The target is a bacterial protein containing a DUF3791 domain. Its binding site spans helices and neighbouring loops, where a hydrophobic patch lies among mostly acidic side chains.

Target sequence: MERERIDNIEVLEYVLFCIEGIAEKIGKDGGEVYRMLTENSDILNSYIVPVYDVLHTQGKDYIVEDILDVMRKRGLTV

Starting minibinder, 81 residues: QTRLERIQERFKRLKERRKAKKAARRAANGLDDSAEDEEEDERIERLYERIVERYEKFGSEDMLDLLEAFVEEFAQIVENQ

Folding the sequences together gives this model.
């Protein structure tokens, strides 16, 4: 299974919003978070992008905590 | 030339290519240039500049990896328009 591409600007903006929100919450820079979501897991393309239609209407805290729960369940230390 | 400068030059060339594609579409379709296209360009620019600003603050190779990934996704958007 290949990575799904981000095909429009709204999803790209959402992905960056998620990365920044997570980075702020856990005290790491966005590049490290990007690496956690793409190299240390496949969460960006397997979860964050696919659930855009459902989650992007929620508040920042809800979205960030939801993704953090997924990260923890998949073995990332966050 | 630094890695940051190479990424920034690529982003600049992609913006020029997108502008050329829009101009070609406008010439083919008359005055059918939309305000939505301008809003998209402004959002792309703001997102790009925000990542650059964060890199200048943190200075990490991971931040350059993120910036490069952003530019690559933009390249795909430009190619697909």
């Amino acid at each position: 299974m290949e990575r799904e591409r981000i095909d429009n600007i709204e999803v790209l903006e959402y992905v960056l919003f998620c990365i920044e929100g997570i980075a702020e919450k856990i005290g790491k820079d966005g590049g490290e978070v990007y690496r956690m979501l793409t190299e240390n897991s496949d969460i960006l393309n397997s979860y964050i992008v696919p659930v855009y239609d459902v989650l992007h209407t929620q508040g920042k805290d809800y979205i960030v905590e939801d993704i953090l729960d997924v990260m923890r369940k998949r073995g990332l230390t966050v | 030339q630094t890695r940051l400068e190479r990424i920034q030059e690529r982003f600049k060339r992609l913006k020029e290519r997108r502008k050329a594609k829009k101009a070609a579409r406008r010439a083919a379709n008359g005055l059918d240039d939309s305000a939505e296209d301008e809003e998209e360009d402004e959002r792309i620019e703001r997102l790009y500049e925000r990542i650059v600003e964060r890199y200048e603050k943190f200075g990490s190779e991971d931040m350059l990896d993120l910036l490069e990934a952003f530019v690559e996704e933009f390249a795909q958007i430009v190619e697909n328009q």

The binder's second and third helices cover target Ile9, Leu12 and Leu16, and the third also lies against the target stretch from Asp29 to Arg35. Below, residues belong to the binder unless assigned to the target. All structures and binding outcomes here come from computation, not experiment.

## Step 1: E40L/D62N

Following E40L/D62N, the binder is predicted to bind less tightly than the starting design. Originally, Glu40 rests on target Ile9 and Asp62 forms a salt bridge with target Arg35. The variant has no reliable placement, so neither swap can be singled out. Both are dropped.

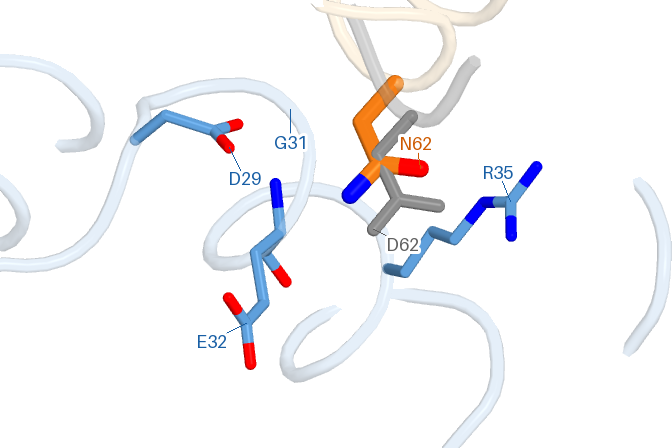
D62N beside target Asp29, Gly31, Glu32 and Arg35, with the old side chain gray, the new one orange and target residues blue. In every panel, a dashed line is a polar contact in that particular model; only those that persist from model to model count as bonds in the text.

## Step 2: R13E/M63N/L66Y

The R13E/M63N/L66Y variant seems, in the model, to bind far more strongly than the starting design. In helix 3, Met63 touches target Asp29 and Gly30, whereas Asn63 hydrogen bonds to the backbone of target Gly31. Tyr66 keeps leucine's contacts, reaches target Ile19 and hydrogen bonds to target Glu20. Position 13 makes no lasting contact. The new hydrogen bonds may help, though the swaps are not tested separately. All three carry forward.

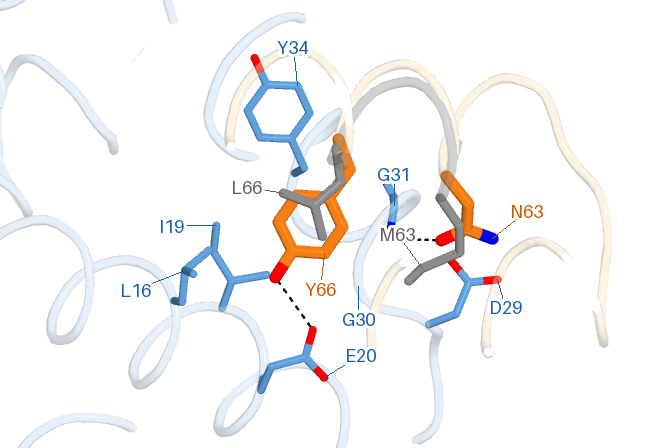
L66Y and M63N near target Ile19, Glu20, Gly30, Gly31 and Tyr34.

## Step 3: N63E/A69I

Swapped into the best design so far, N63E/A69I greatly impairs predicted binding. Glu63 gives up the backbone hydrogen bond and brings a negative charge near target Asp29, which suggests repulsion. Position 69 touches target Tyr34 as either residue, although Tyr66 loses its own contact with that ring. Neither swap is kept.

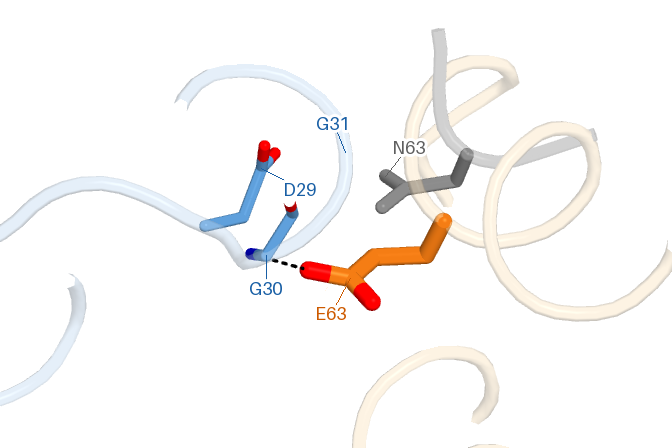
N63E beside target Asp29, Gly30 and Gly31.

## Step 4: D62Y

Following D62Y, the binder is expected to bind far less tightly. Asp62, early in helix 3, sits against target Gly31 and pairs with target Arg35. The variant finds no dependable pose, perhaps because a bulky, neutral ring can neither fit there nor replace the salt bridge. Asp62 stays.

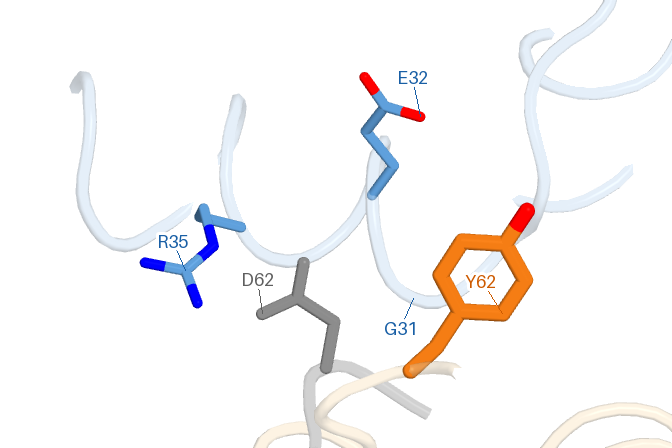
D62Y laid onto the earlier design's pose, with target Gly31, Glu32 and Arg35.

## Step 5: D62E

The D62E variant appears, by computation, to bind less strongly than the best design so far. Glu62 preserves the salt bridge to target Arg35 but stops packing against it, and its carboxylate approaches target Asp29 and Glu32. Length therefore seems to matter as well as charge. The swap is discarded.

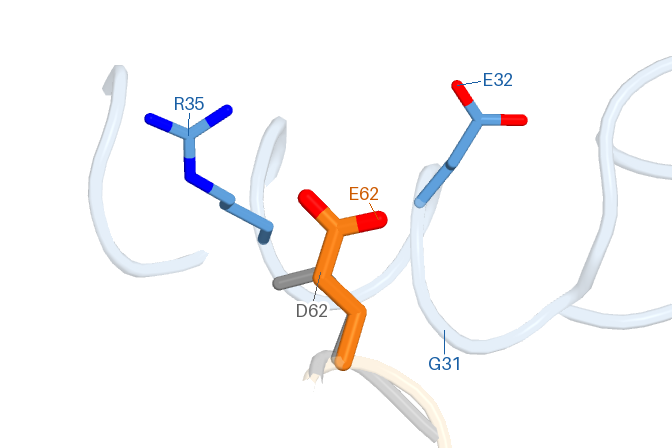
D62E beside target Gly31, Glu32 and Arg35.

## Step 6: R50H/D62W/I77K

Introducing R50H/D62W/I77K severely weakens predicted binding. Beforehand, Arg50 only grazes target Glu20, Asp62 pairs with target Arg35, and Ile77 nestles against target Ile6 through Ile9 and Leu12. The variant cannot be placed with confidence. Losing the salt bridge and putting a charge at a packing position are both plausible causes. None of the swaps survives.

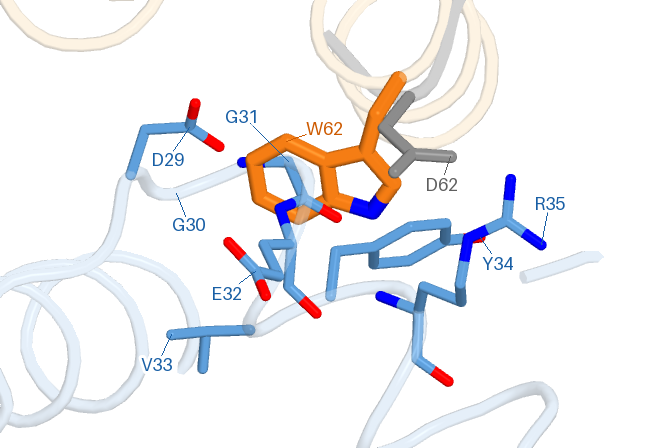
D62W laid onto the earlier design's pose, with target Asp29 through Arg35.

## Step 7: E40I

Following E40I, the binder is predicted to hold the target much less tightly. Glu40 in helix 2 touches target Ile9, but Ile40 meets target Arg5 in a shifted pose. Ile44 loses target Ile9, and Leu47 loses target Glu13 and Leu16. This lost packing probably outweighs a new salt bridge from Arg43 to target Glu10. Glu40 stays.

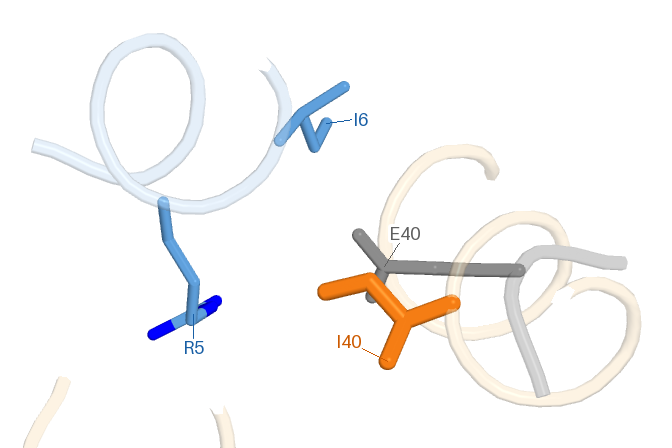
E40I near target Arg5 and Ile6, with the old binder laid onto the new pose.

## Step 8: N63R/Y66V/F70Y

The N63R/Y66V/F70Y variant seems to bind far less strongly in the model. It replaces the hydrogen-bonding Asn63, shrinks Tyr66, and adds a hydroxyl where Phe70 meets target Leu12 and Leu16. Any of these could be costly, but no trustworthy pose emerges to distinguish them. All are dropped.

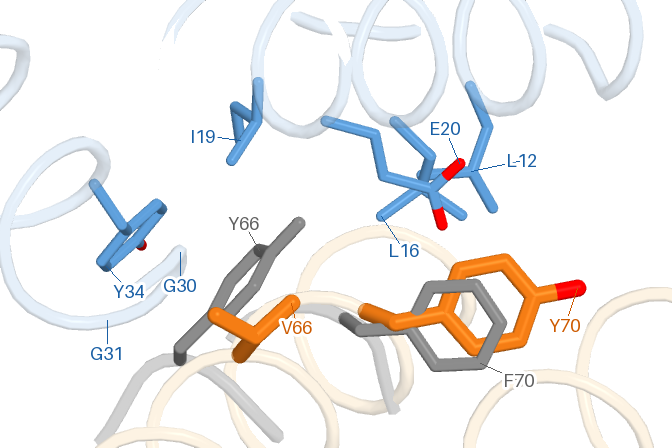
Y66V and F70Y near target Leu12, Leu16, Ile19, Glu20 and Tyr34.

## Step 9: N63K/Y66E

Placed in the best design so far, N63K/Y66E sharply reduces computed binding. The swaps remove the side chains that hydrogen bond to target Gly31 and Glu20. Glu66 might also repel target Glu20, although the variant's placement is too uncertain to show this. Neither is retained.

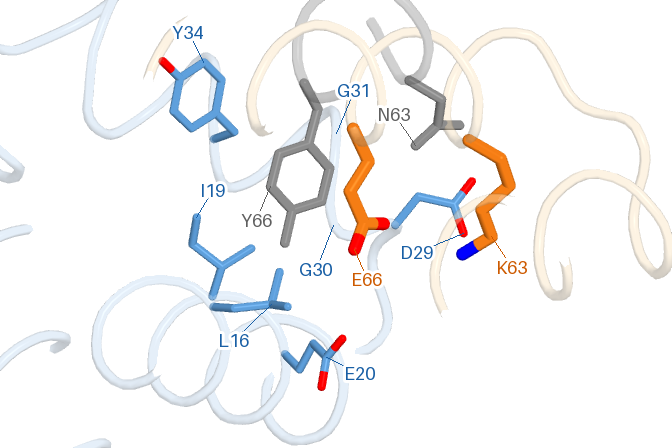
Y66E and N63K near target Ile19, Glu20, Asp29, Gly31 and Tyr34.

## Step 10: F74L

Following F74L, the binder is expected to bind more tightly. Phe74 in helix 3 leans on target Ile9, while Leu74 meets target Leu12. The smaller hydrophobic side chain may settle more easily against that part of the patch. Leu74 carries forward.

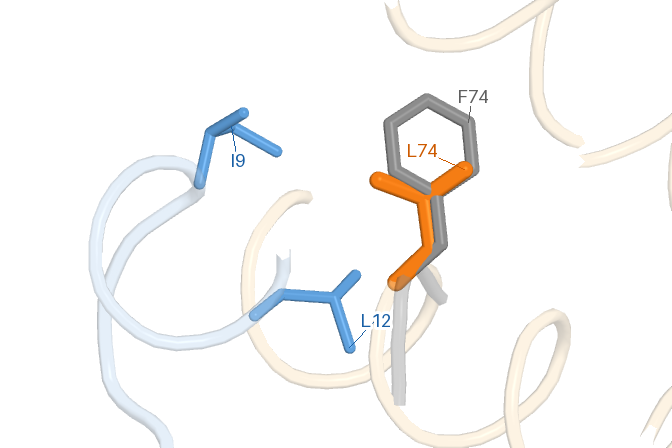
F74L beside target Ile9 and Leu12.

## Step 11: E39D/Y66L/L74Y

The E39D/Y66L/L74Y variant appears, as modelled, to bind more strongly than the best design so far. Leu66 contacts target Leu16 and Gly30, giving up tyrosine's hydrogen bond, and Asn63 loses its backbone bond too. Tyr74 trades target Leu12 for Ile9, while Ile44 picks up target Leu12. Position 39 has no steady partner. These contacts do not clearly explain the gain, but the hydrogen bonds from step 2 seem dispensable here. All three swaps are kept.

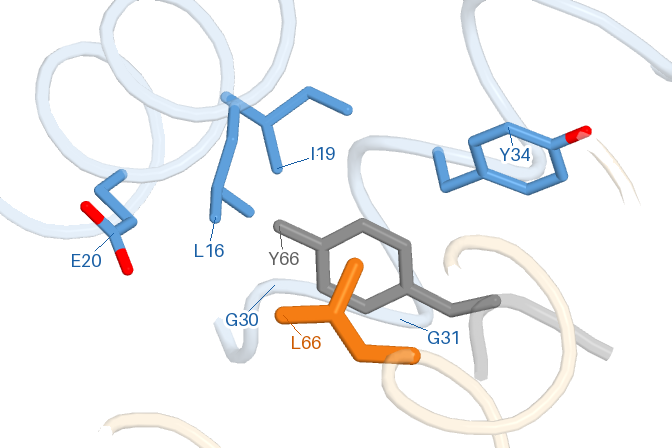
Y66L near target Leu16, Ile19, Glu20, Gly30 and Tyr34.

## Step 12: I51L/F70I

Swapped into the best design so far, I51L/F70I boosts predicted binding. Position 51 still touches target Leu16, and position 70 still touches target Leu12 and Leu16. Nearby, Glu73 gains packing with target Leu12, and Arg43 with target Glu13. Since the swapped positions keep their partners, a better match of shapes is a reasonable inference. The pair carries forward.

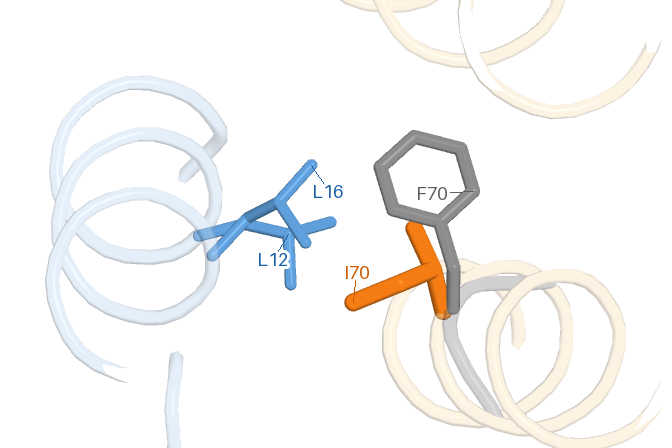
F70I beside target Leu12 and Leu16.

## Step 13: I7T/E40L/L47M

Following I7T/E40L/L47M, the binder is predicted to bind about as tightly as the best design so far. Leu40 adds target Glu10 to its contacts, Met47 adds target Leu12, and position 7 makes no lasting contact. Arg43 loses its packing against target Glu13, which may offset the additions. The swaps are not adopted.

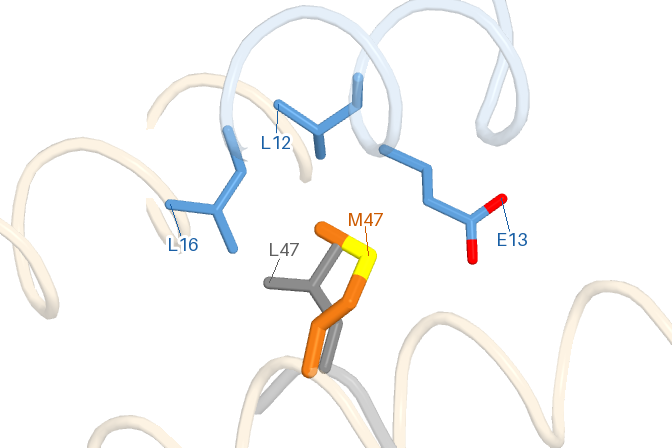
L47M beside target Leu12, Glu13 and Leu16.

## Step 14: S34A/E40L/E73Q

The S34A/E40L/E73Q variant seems, by computation, to bind much less strongly. Glu73 lies against target Ile6 and Leu12 and hydrogen bonds to target Tyr34, whereas Gln73 only brushes the target. The pose shifts, and Arg54 loses its salt bridge to target Glu20. Binder position 34 has no steady contact, and Leu40, still on target Ile9, is tolerated in step 13. E73Q is thus the likeliest cause, though it is not isolated. All three are dropped.

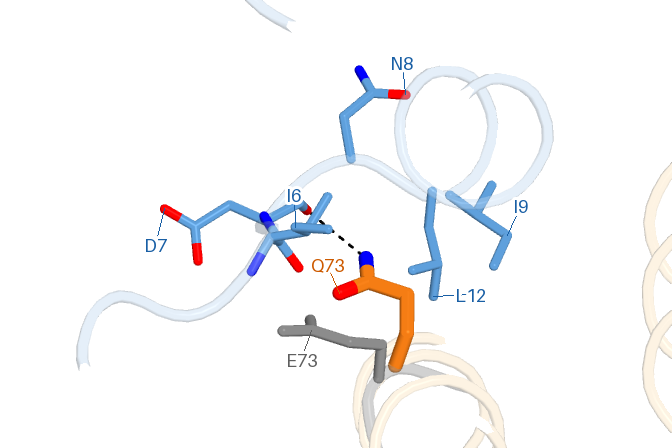
E73Q near target Ile6 through Ile9 and Leu12, with the old binder laid onto the new pose.

## Step 15: Q1M/K57R

Introducing Q1M/K57R leaves predicted binding essentially unchanged. Neither the N-terminal residue nor position 57 in helix 2 steadily touches the target, before or after. The swaps are not kept.

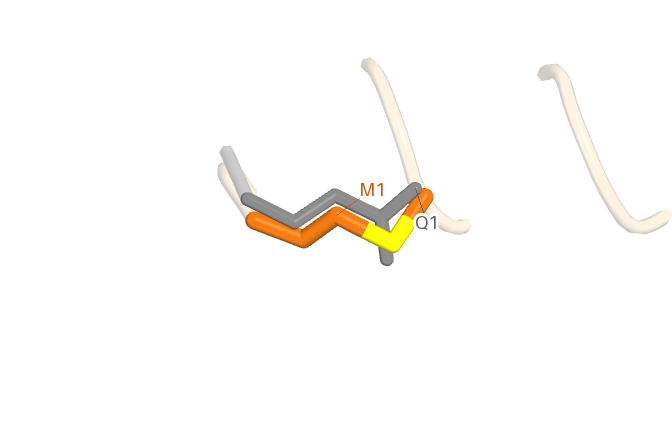
Q1M, with no target residue close enough to be drawn.

## Step 16: E40D/R43V/R54I

Following E40D/R43V/R54I, the binder is expected to bind about as tightly as before. Asp40 stays on target Ile9, near the like charge of target Glu10. The salt bridges from Arg43 to target Glu13 and from Arg54 to target Glu20 disappear. New packing may compensate, as Val43 and Ile77 reach target Ile9 and Leu66 reaches target Ile19. These swaps are not adopted either.

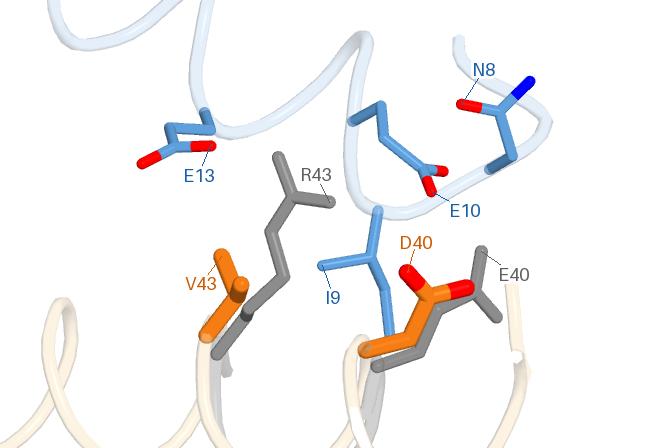
R43V and E40D near target Asn8, Ile9, Glu10 and Glu13.

## The resulting design

The best design overall comes from step 12 and differs from the start by R13E/E39D/I51L/M63N/F70I/F74Y. It is predicted to bind far better than the start, with a confidently modelled interface.

Final sequence: QTRLERIQERFKELKERRKAKKAARRAANGLDDSAEDEDEDERIERLYERLVERYEKFGSEDNLDLLEAIVEEYAQIVENQ

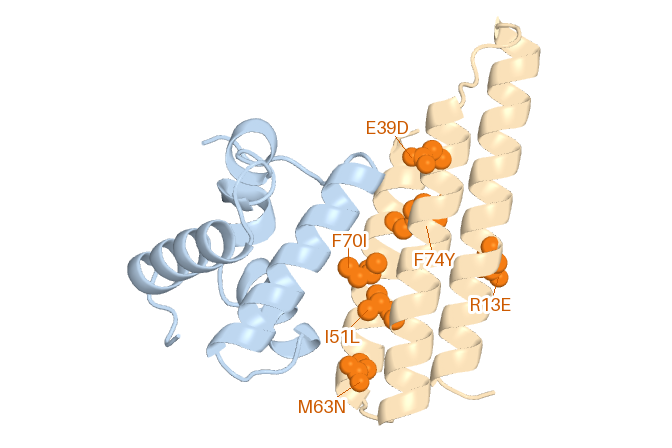
The final complex, with the target pale blue, the binder pale orange and side chains that differ from the start as orange spheres.

The predictions favor a hydrophobic face over target Ile6, Ile9, Leu12 and Leu16, built from Ile44, Leu47, Leu51, Leu66, Ile70, Tyr74 and Ile77. Aliphatic side chains do well together at 51 and 70, while 66 and 74 accept leucine or tyrosine depending on their company.

Around this face, the predictions favor a short acid at 62 to pair with target Arg35, and probably glutamate at 73 to hydrogen bond with target Tyr34. Neutral asparagine suits 63. Arginines at 43, 50 and 54 complement target Glu13 and Glu20, though those at 43 and 54 appear replaceable. The clearest things to avoid are longer or aromatic side chains at 62 and isoleucine at 40. Combined swaps also argue, less firmly, against charges at 63, 66 and 77.